# Designing a minibinder against a DUF5085 domain protein

The target was the DUF5085 domain-containing protein from Lactobacillales.

Target sequence: MRYRVAEGVGNRDSFFVENVVRRRQTFHFSEMTERLDSFMHAVQALGLHPNDTLFYSLNNTPYDENVDIEFFLPVKETYVESDEFIFSSYFEMNNMILTTVDNNYETLTEVAYARLLWTLEANNKEMNTPFYHILPADGSGQVIVFLGYAY

Starting binder: MVEELKEILEELINNEDTPYQYKLAFRGIYRLLSSEELSEEEKEKIVEEYSRMVRRLRRRMRR

Here is the predicted structure of the unmutated complex.
């Protein structure tokens, strides 16, 4: 079967991480760094140990400059009970497509969304998730953007 | 045409029934077509890439 993809869109494997702490908040987009730092501070304050890279979902179109964002961090602990987080034993996505953004993130991330949606449209698939973003580890520069779909 | 596609994008972005993921993507395309950093040739290429998808969605939303 041939699969049509936009330039720069990768074909999918599953995405699976275990032991994920989560926090969903709505805030002004200019506070993004502050809110990410607050999330990571709460992780450290509970003595939790990151096990993989942080990722986040964007869950709205921010016409009023407020973003509805959920942060996700896999941790080494197999259970976390805290008012600071929701804990999930795993996060799994089996039908996904992804692309990368190297620079000019404010503008080019939304173009990445368009490339992902074009690919789904070209293959008669319907999205069923928000857009997710894997932030680069220190020294990288690429943001990975991915989206799940229904077969 | 660049201006024609921008009008359709604006219509879809402002439609309450357009799924928000499409609105995010269409904002991205609209900003590219409005950019002073891209040549007209580059904008025409974007129009060629996305025009069919955008017009198909508008047709579905108007039903």
């Amino acid at each position: 079967m041939r699969y049509r993809v936009a330039e720069g869109v990768g074909n999918r494997d599953s995405f699976f991480v275990e032991n994920v702490v989560r926090r969903r908040q709505t805030f002004h987009f200019s506070e993004m760094t502050e809110r990410l730092d607050s999330f990571m501070h709460a992780v450290q304050a509970l003595g939790l140990h990151p096990n993989d890279t942080l990722f986040y979902s964007l869950n709205n179109t921010p016409y009023d400059e407020n973003v509805d964002i959920e942060f996700f961090l896999p941790v080494k602990e197999t259970y976390v009970e805290s008012d600071e987080f929701i804990f999930s034993s795993y996060f799994e996505m089996n039908n996904m497509i992804l692309t990368t953004v190297d620079n000019n993130y404010e503008t080019l991330t939304e173009v990445a969304y368009a490339r992902l949606l074009w690919t789904l449209e070209a293959n008669n698939k319907e999205m069923n998730t928000p857009f997710y973003h894997i932030l680069p580890a220190d020294g990288s520069g690429q943001v990975i953007v991915f989206l799940g779909y229904a077969y | 045409m660049v201006e024609e596609l921008k009008e359709i994008l604006e219509e879809l972005i402002n439609n309450e029934d357009t799924p928000y993921q499409y609105k995010l993507a269409f904002r991205g395309i609209y900003r590219l077509l409005s950019s002073e950093e891209l040549s007209e040739e580059e904008k025409e290429k974007i129009v060629e890439e996305y025009s069919r998808m955008v017009r198909r969605l508008r047709r579905r939303m108007r039903r």

All structures described here were computer models, and every binding outcome was predicted from them rather than measured.

## The face of helix 2

The first mutant was Y20L+K23Y+G28A. Binder Y20 had packed against target N59 and N60 and hydrogen-bonded to T61, K23 had lain against target T61 and Y63, and the G28 backbone had bonded to target E110. Predicted binding was far weaker, and no reliable complex emerged. Glycine lets a helix approach a surface closely, so even an added methyl may have crowded this spot. The starting design remained the current lead, the basis for further mutation and comparison.

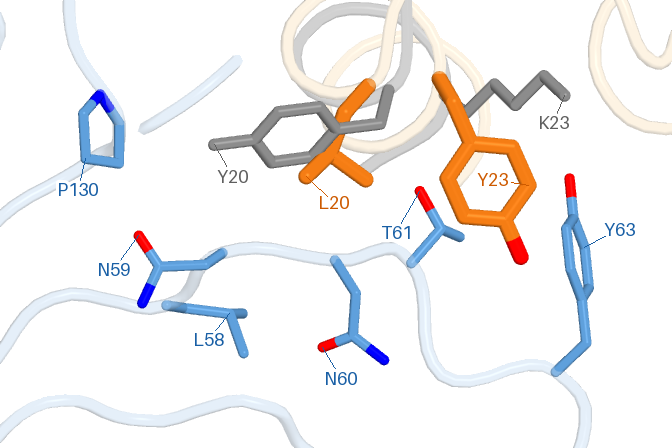
Y20L and K23Y, overlaid on the earlier pose near target N59, N60, T61 and Y63, with old side chains gray, new ones orange and target residues blue. The close-ups each come from a single predicted structure, whose polar contacts are dashed; a bond that most other predictions lack is treated as absent in the text.

Y22W+R31L+L32I changed a binder tyrosine that packed on target L117 and M127 and hydrogen-bonded to E121, an arginine paired with target E110, and a leucine resting on target V111. It ranked far worse. W22 kept only the L117 contact, L31 merely grazed E110, and I32 still reached V111. Tryptophan probably could not reproduce the tyrosine's combination of ring packing and a polar tip.

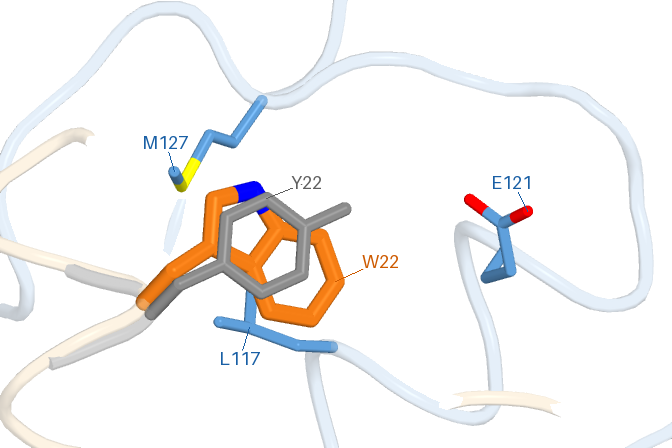
Y22W beside target L117, E121 and M127.

Y22F+L24V removed that tyrosine's hydroxyl and shortened binder L24, which sat among target L58, T61, Y113 and F131. The pair was expected to reduce affinity sharply, and the binder's placement became uncertain. Phenylalanine cannot hydrogen-bond to target E121, and valine may have underfilled the largely hydrophobic pocket; either could have been responsible.

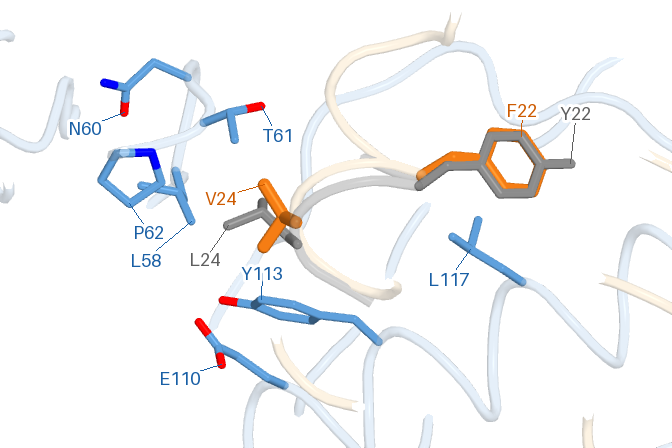
L24V and Y22F near target L58, T61, Y113 and L117.

In Y22A+L24S+A25M, the same two positions changed along with binder A25, which lay against target Y113 and A114. This mutant also ranked far worse, with no dependable pose. It stripped away two large contacting side chains while adding bulk where there was probably little room.

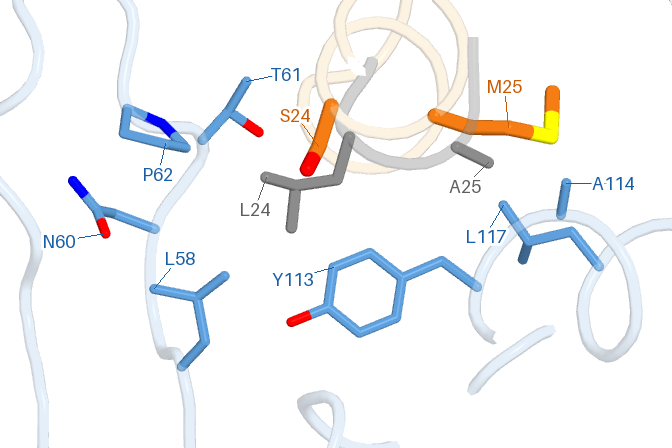
L24S and A25M near target L58, T61, Y113 and A114.

I29V+R31N+E49D shortened three binder residues: I29 had packed on target A114, R31 had formed a salt bridge with target E110, and E49 had a backbone hydrogen bond with target W118. Predicted binding was essentially unchanged, so the current lead was retained. V29 and N31 only brushed their partners, D49 kept its bond, and binder M53 no longer packed on W118. The R31 salt bridge therefore appeared dispensable, at least in this combination.

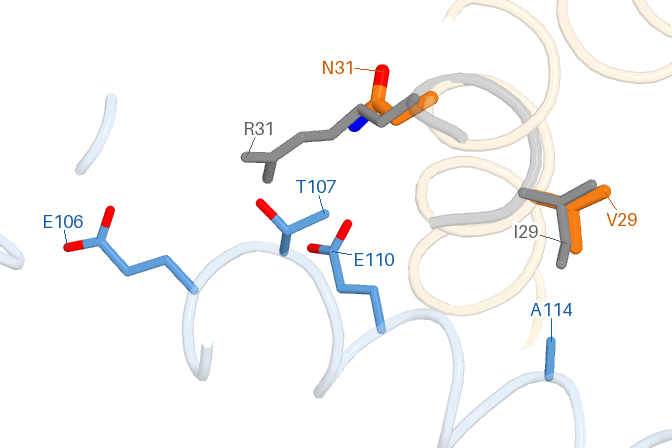
R31N and I29V near target E106, T107, E110 and A114.

Y22E+L24F+L32E replaced the binder's tyrosine by target E121, its leucine in the pocket at target Y113, and its leucine on target V111. The mutations were predicted to diminish binding greatly, and the model could not settle on a complex. Plausibly, E22 was repelled by E121, E32 suited a hydrophobic partner poorly, and the rigid F24 ring did not fit a leucine's space.

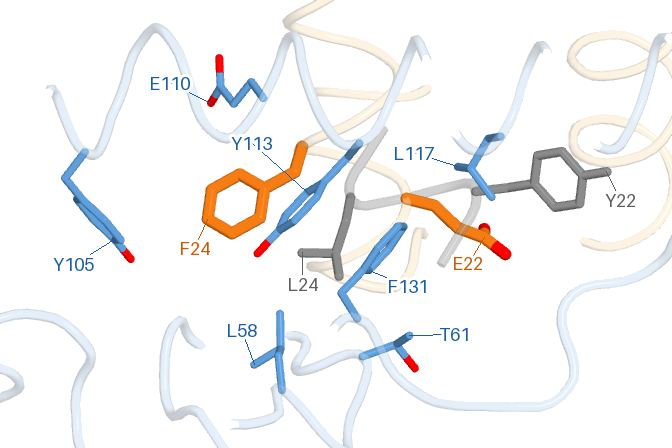
L24F and Y22E near target L58, Y113, L117 and F131.

The next mutant was Q21M+G28S. Binder Q21 had packed on target M127 and F131 and hydrogen-bonded to the T129 backbone, while G28 had bonded to target E110. Predicted binding was much weaker, without a trustworthy pose. Methionine is similar in length to glutamine but lacks its hydrogen-bonding amide, and serine, like alanine earlier, may have been too large for position 28.

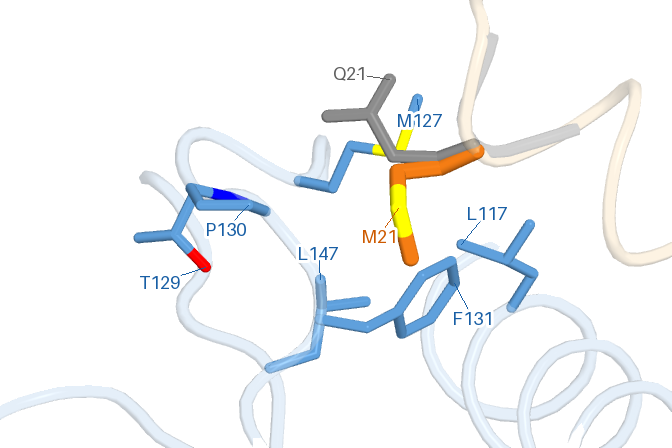
Q21M, overlaid on the earlier pose near target M127, T129 and F131.

## Helices 1 and 3

I13M+L57V altered the two flanking helices. Binder I13 had packed on target Y63 and made a backbone hydrogen bond to it, whereas L57 had no consistent contact. The mutant ranked better and became the current lead. M13 kept the bond but not the packing, and V57 lightly touched target E121. Elsewhere, binder Y20 gained a hydrogen bond to the target L58 backbone, and R27 stopped packing on target E110. These small shifts did not clearly explain the gain.

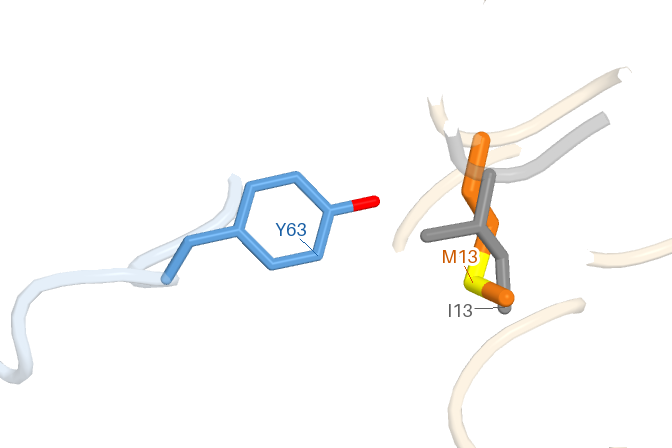
I13M beside target Y63.

## The middle of helix 2 and the end of helix 3

L24K+A25I changed the binder leucine enclosed by target L58, T61, Y113 and F131, and the alanine facing target Y113 and A114. It was expected to reduce affinity greatly, and no credible complex formed. Burying a lysine charge is usually costly, and branched isoleucine may have held the two proteins apart.

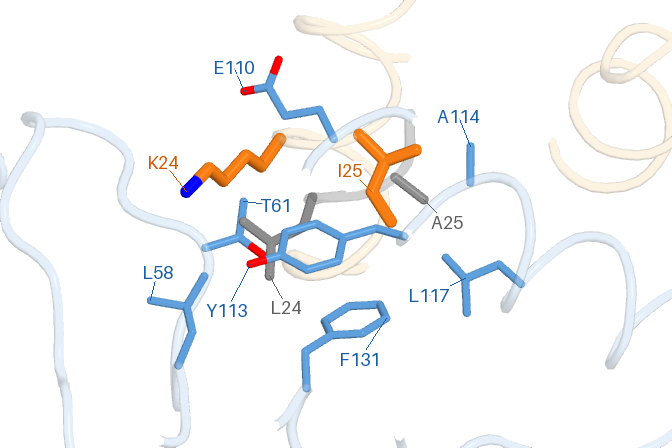
L24K and A25I near target L58, Y113, A114 and F131.

A25F+R31E+R60H replaced that alanine and two binder arginines, R31 paired with target E110 and R60 with target E121. Predicted binding was far weaker, and the pose was again unresolved. The phenyl ring probably lacked room, E31 would have brought like charges together, and the short, mostly neutral histidine was a poor substitute in a salt bridge.

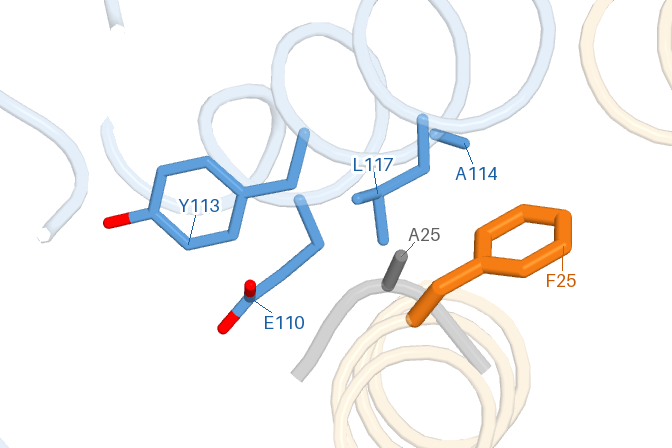
A25F near target E110, Y113, A114 and L117.

A25P+R60F revisited the binder's contact with target Y113 and A114 and its terminal salt bridge to target E121. The mutant ranked worse. P25 stayed in place and also reached target L117 and F131, but F60 found no stable partner. Binder Y20 shifted from target N59 and T61 toward F131. The extra packing apparently did not offset the lost salt bridge or the strain that proline can put on a helix.

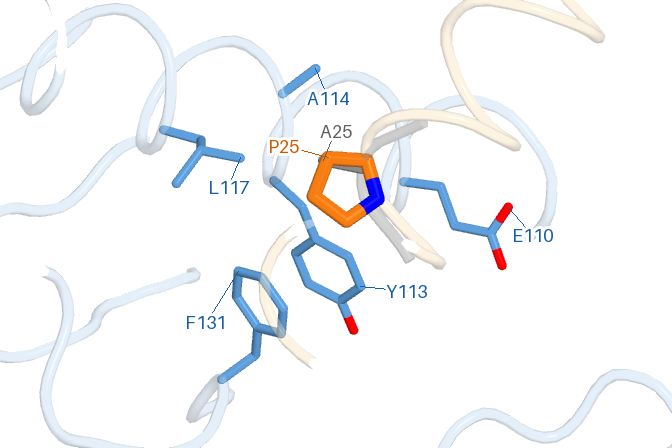
A25P near target Y113, A114, L117 and F131.

In Y20L+R31P+R60I, the binder gave up a tyrosine that hydrogen-bonded to target L58 and T61, plus the arginines paired with target E110 and E121. This was predicted to diminish binding substantially. L20 packed on target N59, N60 and T61 without the hydrogen bonds, P31 touched target T107, and I60 made no lasting contact. Binder R27 also lost its bond to the target P62 backbone. Lost polar contacts and a proline within helix 2 were both plausible causes.

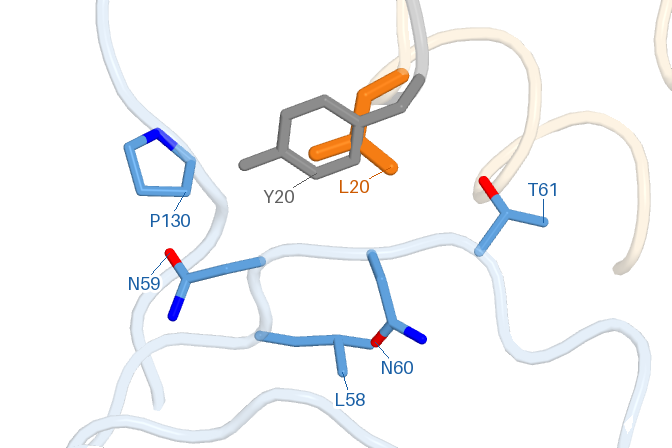
Y20L near target L58, N59, N60 and T61.

## The start and length of helix 2

Q21I+Y22H+K23Q changed consecutive binder residues: Q21 bonded to the target T129 backbone, Y22 bonded to target E121, and K23 packed on target T61. It ranked far worse and could not be placed with confidence. Isoleucine has no polar group for T129, and histidine may have been too short to span the tyrosine's contacts.

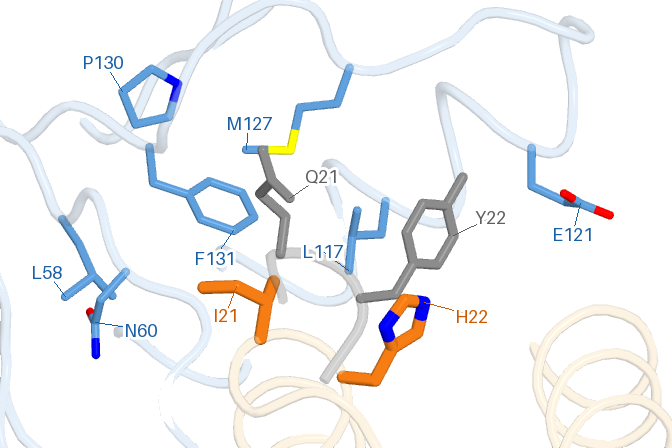
Q21I and Y22H near target L117, E121, M127 and F131.

Y22W+A25M+G28L enlarged three binder residues. Y22 had contacted target L117, E121 and M127, A25 had packed on target Y113 and A114, and G28 had just skimmed target E110 and V111. Predicted binding was much weaker, with no convincing pose. As with earlier enlargements at positions 25 and 28, the added bulk probably prevented close helix-to-helix packing.

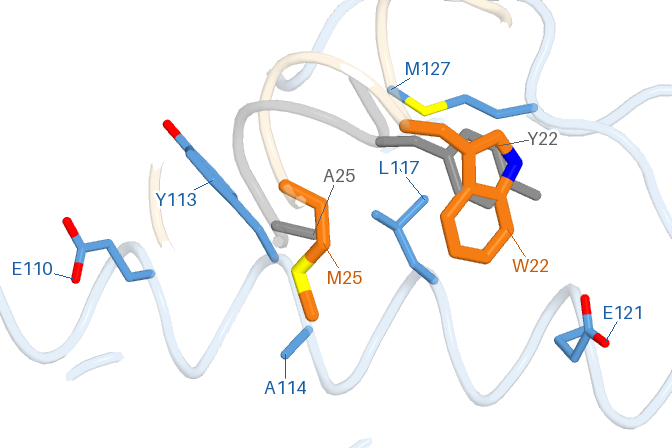
A25M and Y22W near target Y113, A114, L117 and E121.

Y20W+L24D+R27Y replaced the binder's tyrosine on the target L58–T61 stretch, its pocket leucine, and an arginine that bonded to the target P62 backbone and paired with E110. The combination was expected to reduce affinity severely. W20 reached target P130 but lost the L58 hydrogen bond. D24 bonded to T61 and touched Y113, but no longer packed on L58 or F131. Y27 lay on target T61 and Y63 with no salt bridge. The new contacts seemingly could not repay a charge in the hydrophobic pocket and the loss of the arginine.

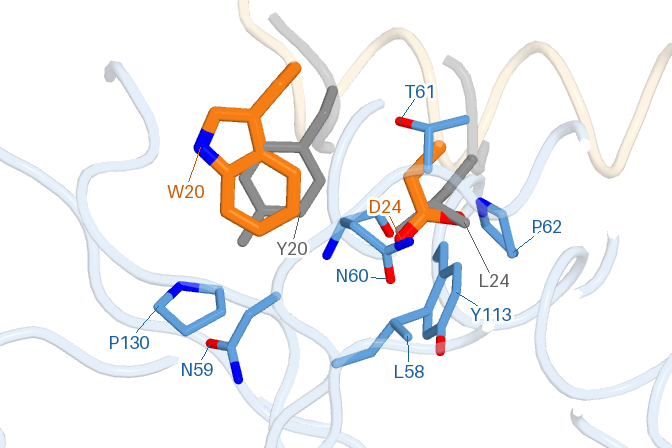
L24D and Y20W near target L58, N60, T61, Y113 and P130.

## Helix 3 and the adjoining face of helix 2

L32D+R56W changed the binder leucine on target V111 and an arginine that hydrogen-bonded to target N124 and the E121 backbone. It ranked far worse. D32 only grazed target T107, and W56 packed on E121 without either bond. Binder Y22 lost its hold on E121, and R60 switched to target E126 as R52 paired with E121. Disruption of this polar network may have contributed, as may an acid at a hydrophobic contact.

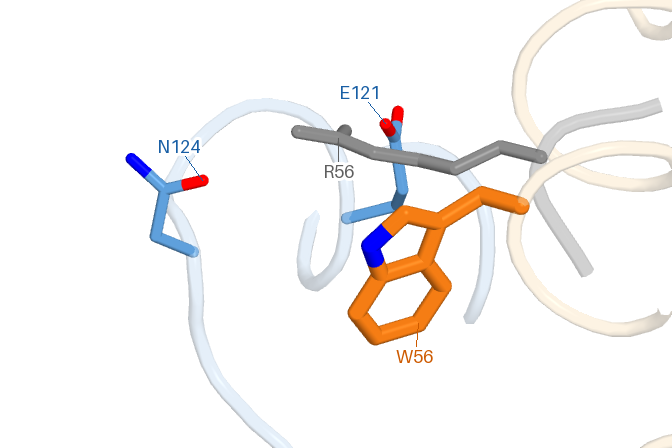
R56W beside target E121 and N124.

For A25G+Y50F+R52F, binder A25 had packed on target Y113 and A114, Y50 had packed on target A114 and W118, and R52 had lacked a regular partner. The mutant was predicted to boost binding and became the current lead. G25 made only light contact, F50 packed on target V111, A114 and R115, and F52 settled against W118 and A122. Binder R27 and R31 gained salt bridges to target E106, and L32 reached T107, although M13 lost its bond to target Y63. Glycine may have allowed a closer approach while the phenylalanines covered more nonpolar surface, but their contributions were not separated.

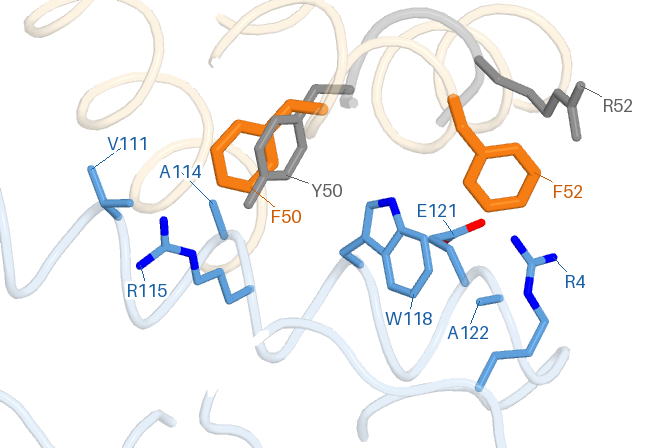
Y50F and R52F near target V111, A114, R115, W118 and A122.

## What the target favors

The best design overall carried I13M+A25G+Y50F+R52F+L57V. It ranked far better than the start, with a confidently modeled interface.

Final binder: MVEELKEILEELMNNEDTPYQYKLGFRGIYRLLSSEELSEEEKEKIVEEFSFMVRRVRRRMRR

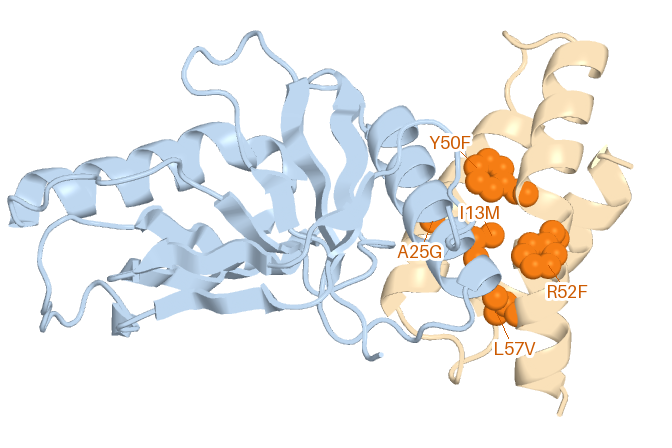
The final complex, with the target pale blue, the binder pale orange and side chains that differ from the start as orange spheres.

No mutation was tested alone, so the preferences of individual positions were inferred. The predictions favored a binder whose helix 2 carried the core of the interface. There, L24 filled the pocket formed by target L58, T61, Y113 and F131. Binder Y20, Q21 and Y22 combined packing with hydrogen bonds to the target's L58–T61 stretch, T129 and E121, respectively. Every mutant that replaced any of these four ranked far worse.

Where helix 2 crossed target E110–A114, the predictions favored minimal side chains: glycine or alanine at binder position 25 and glycine at 28. They also favored hydrophobic residues at binder positions 32, 50, 52 and 53, covering the target surface from V111 to A122, with phenylalanines at 50 and 52. Arginines at binder positions 27, 56 and 60 complemented acidic target E106, E110 and E121, while R31 appeared more replaceable.

The changes to avoid, according to the predictions, were bulk at binder positions 25 and 28, charge at 24 and 32, prolines within helix 2, and loss of the polar groups that engaged the target's loop backbones and E121.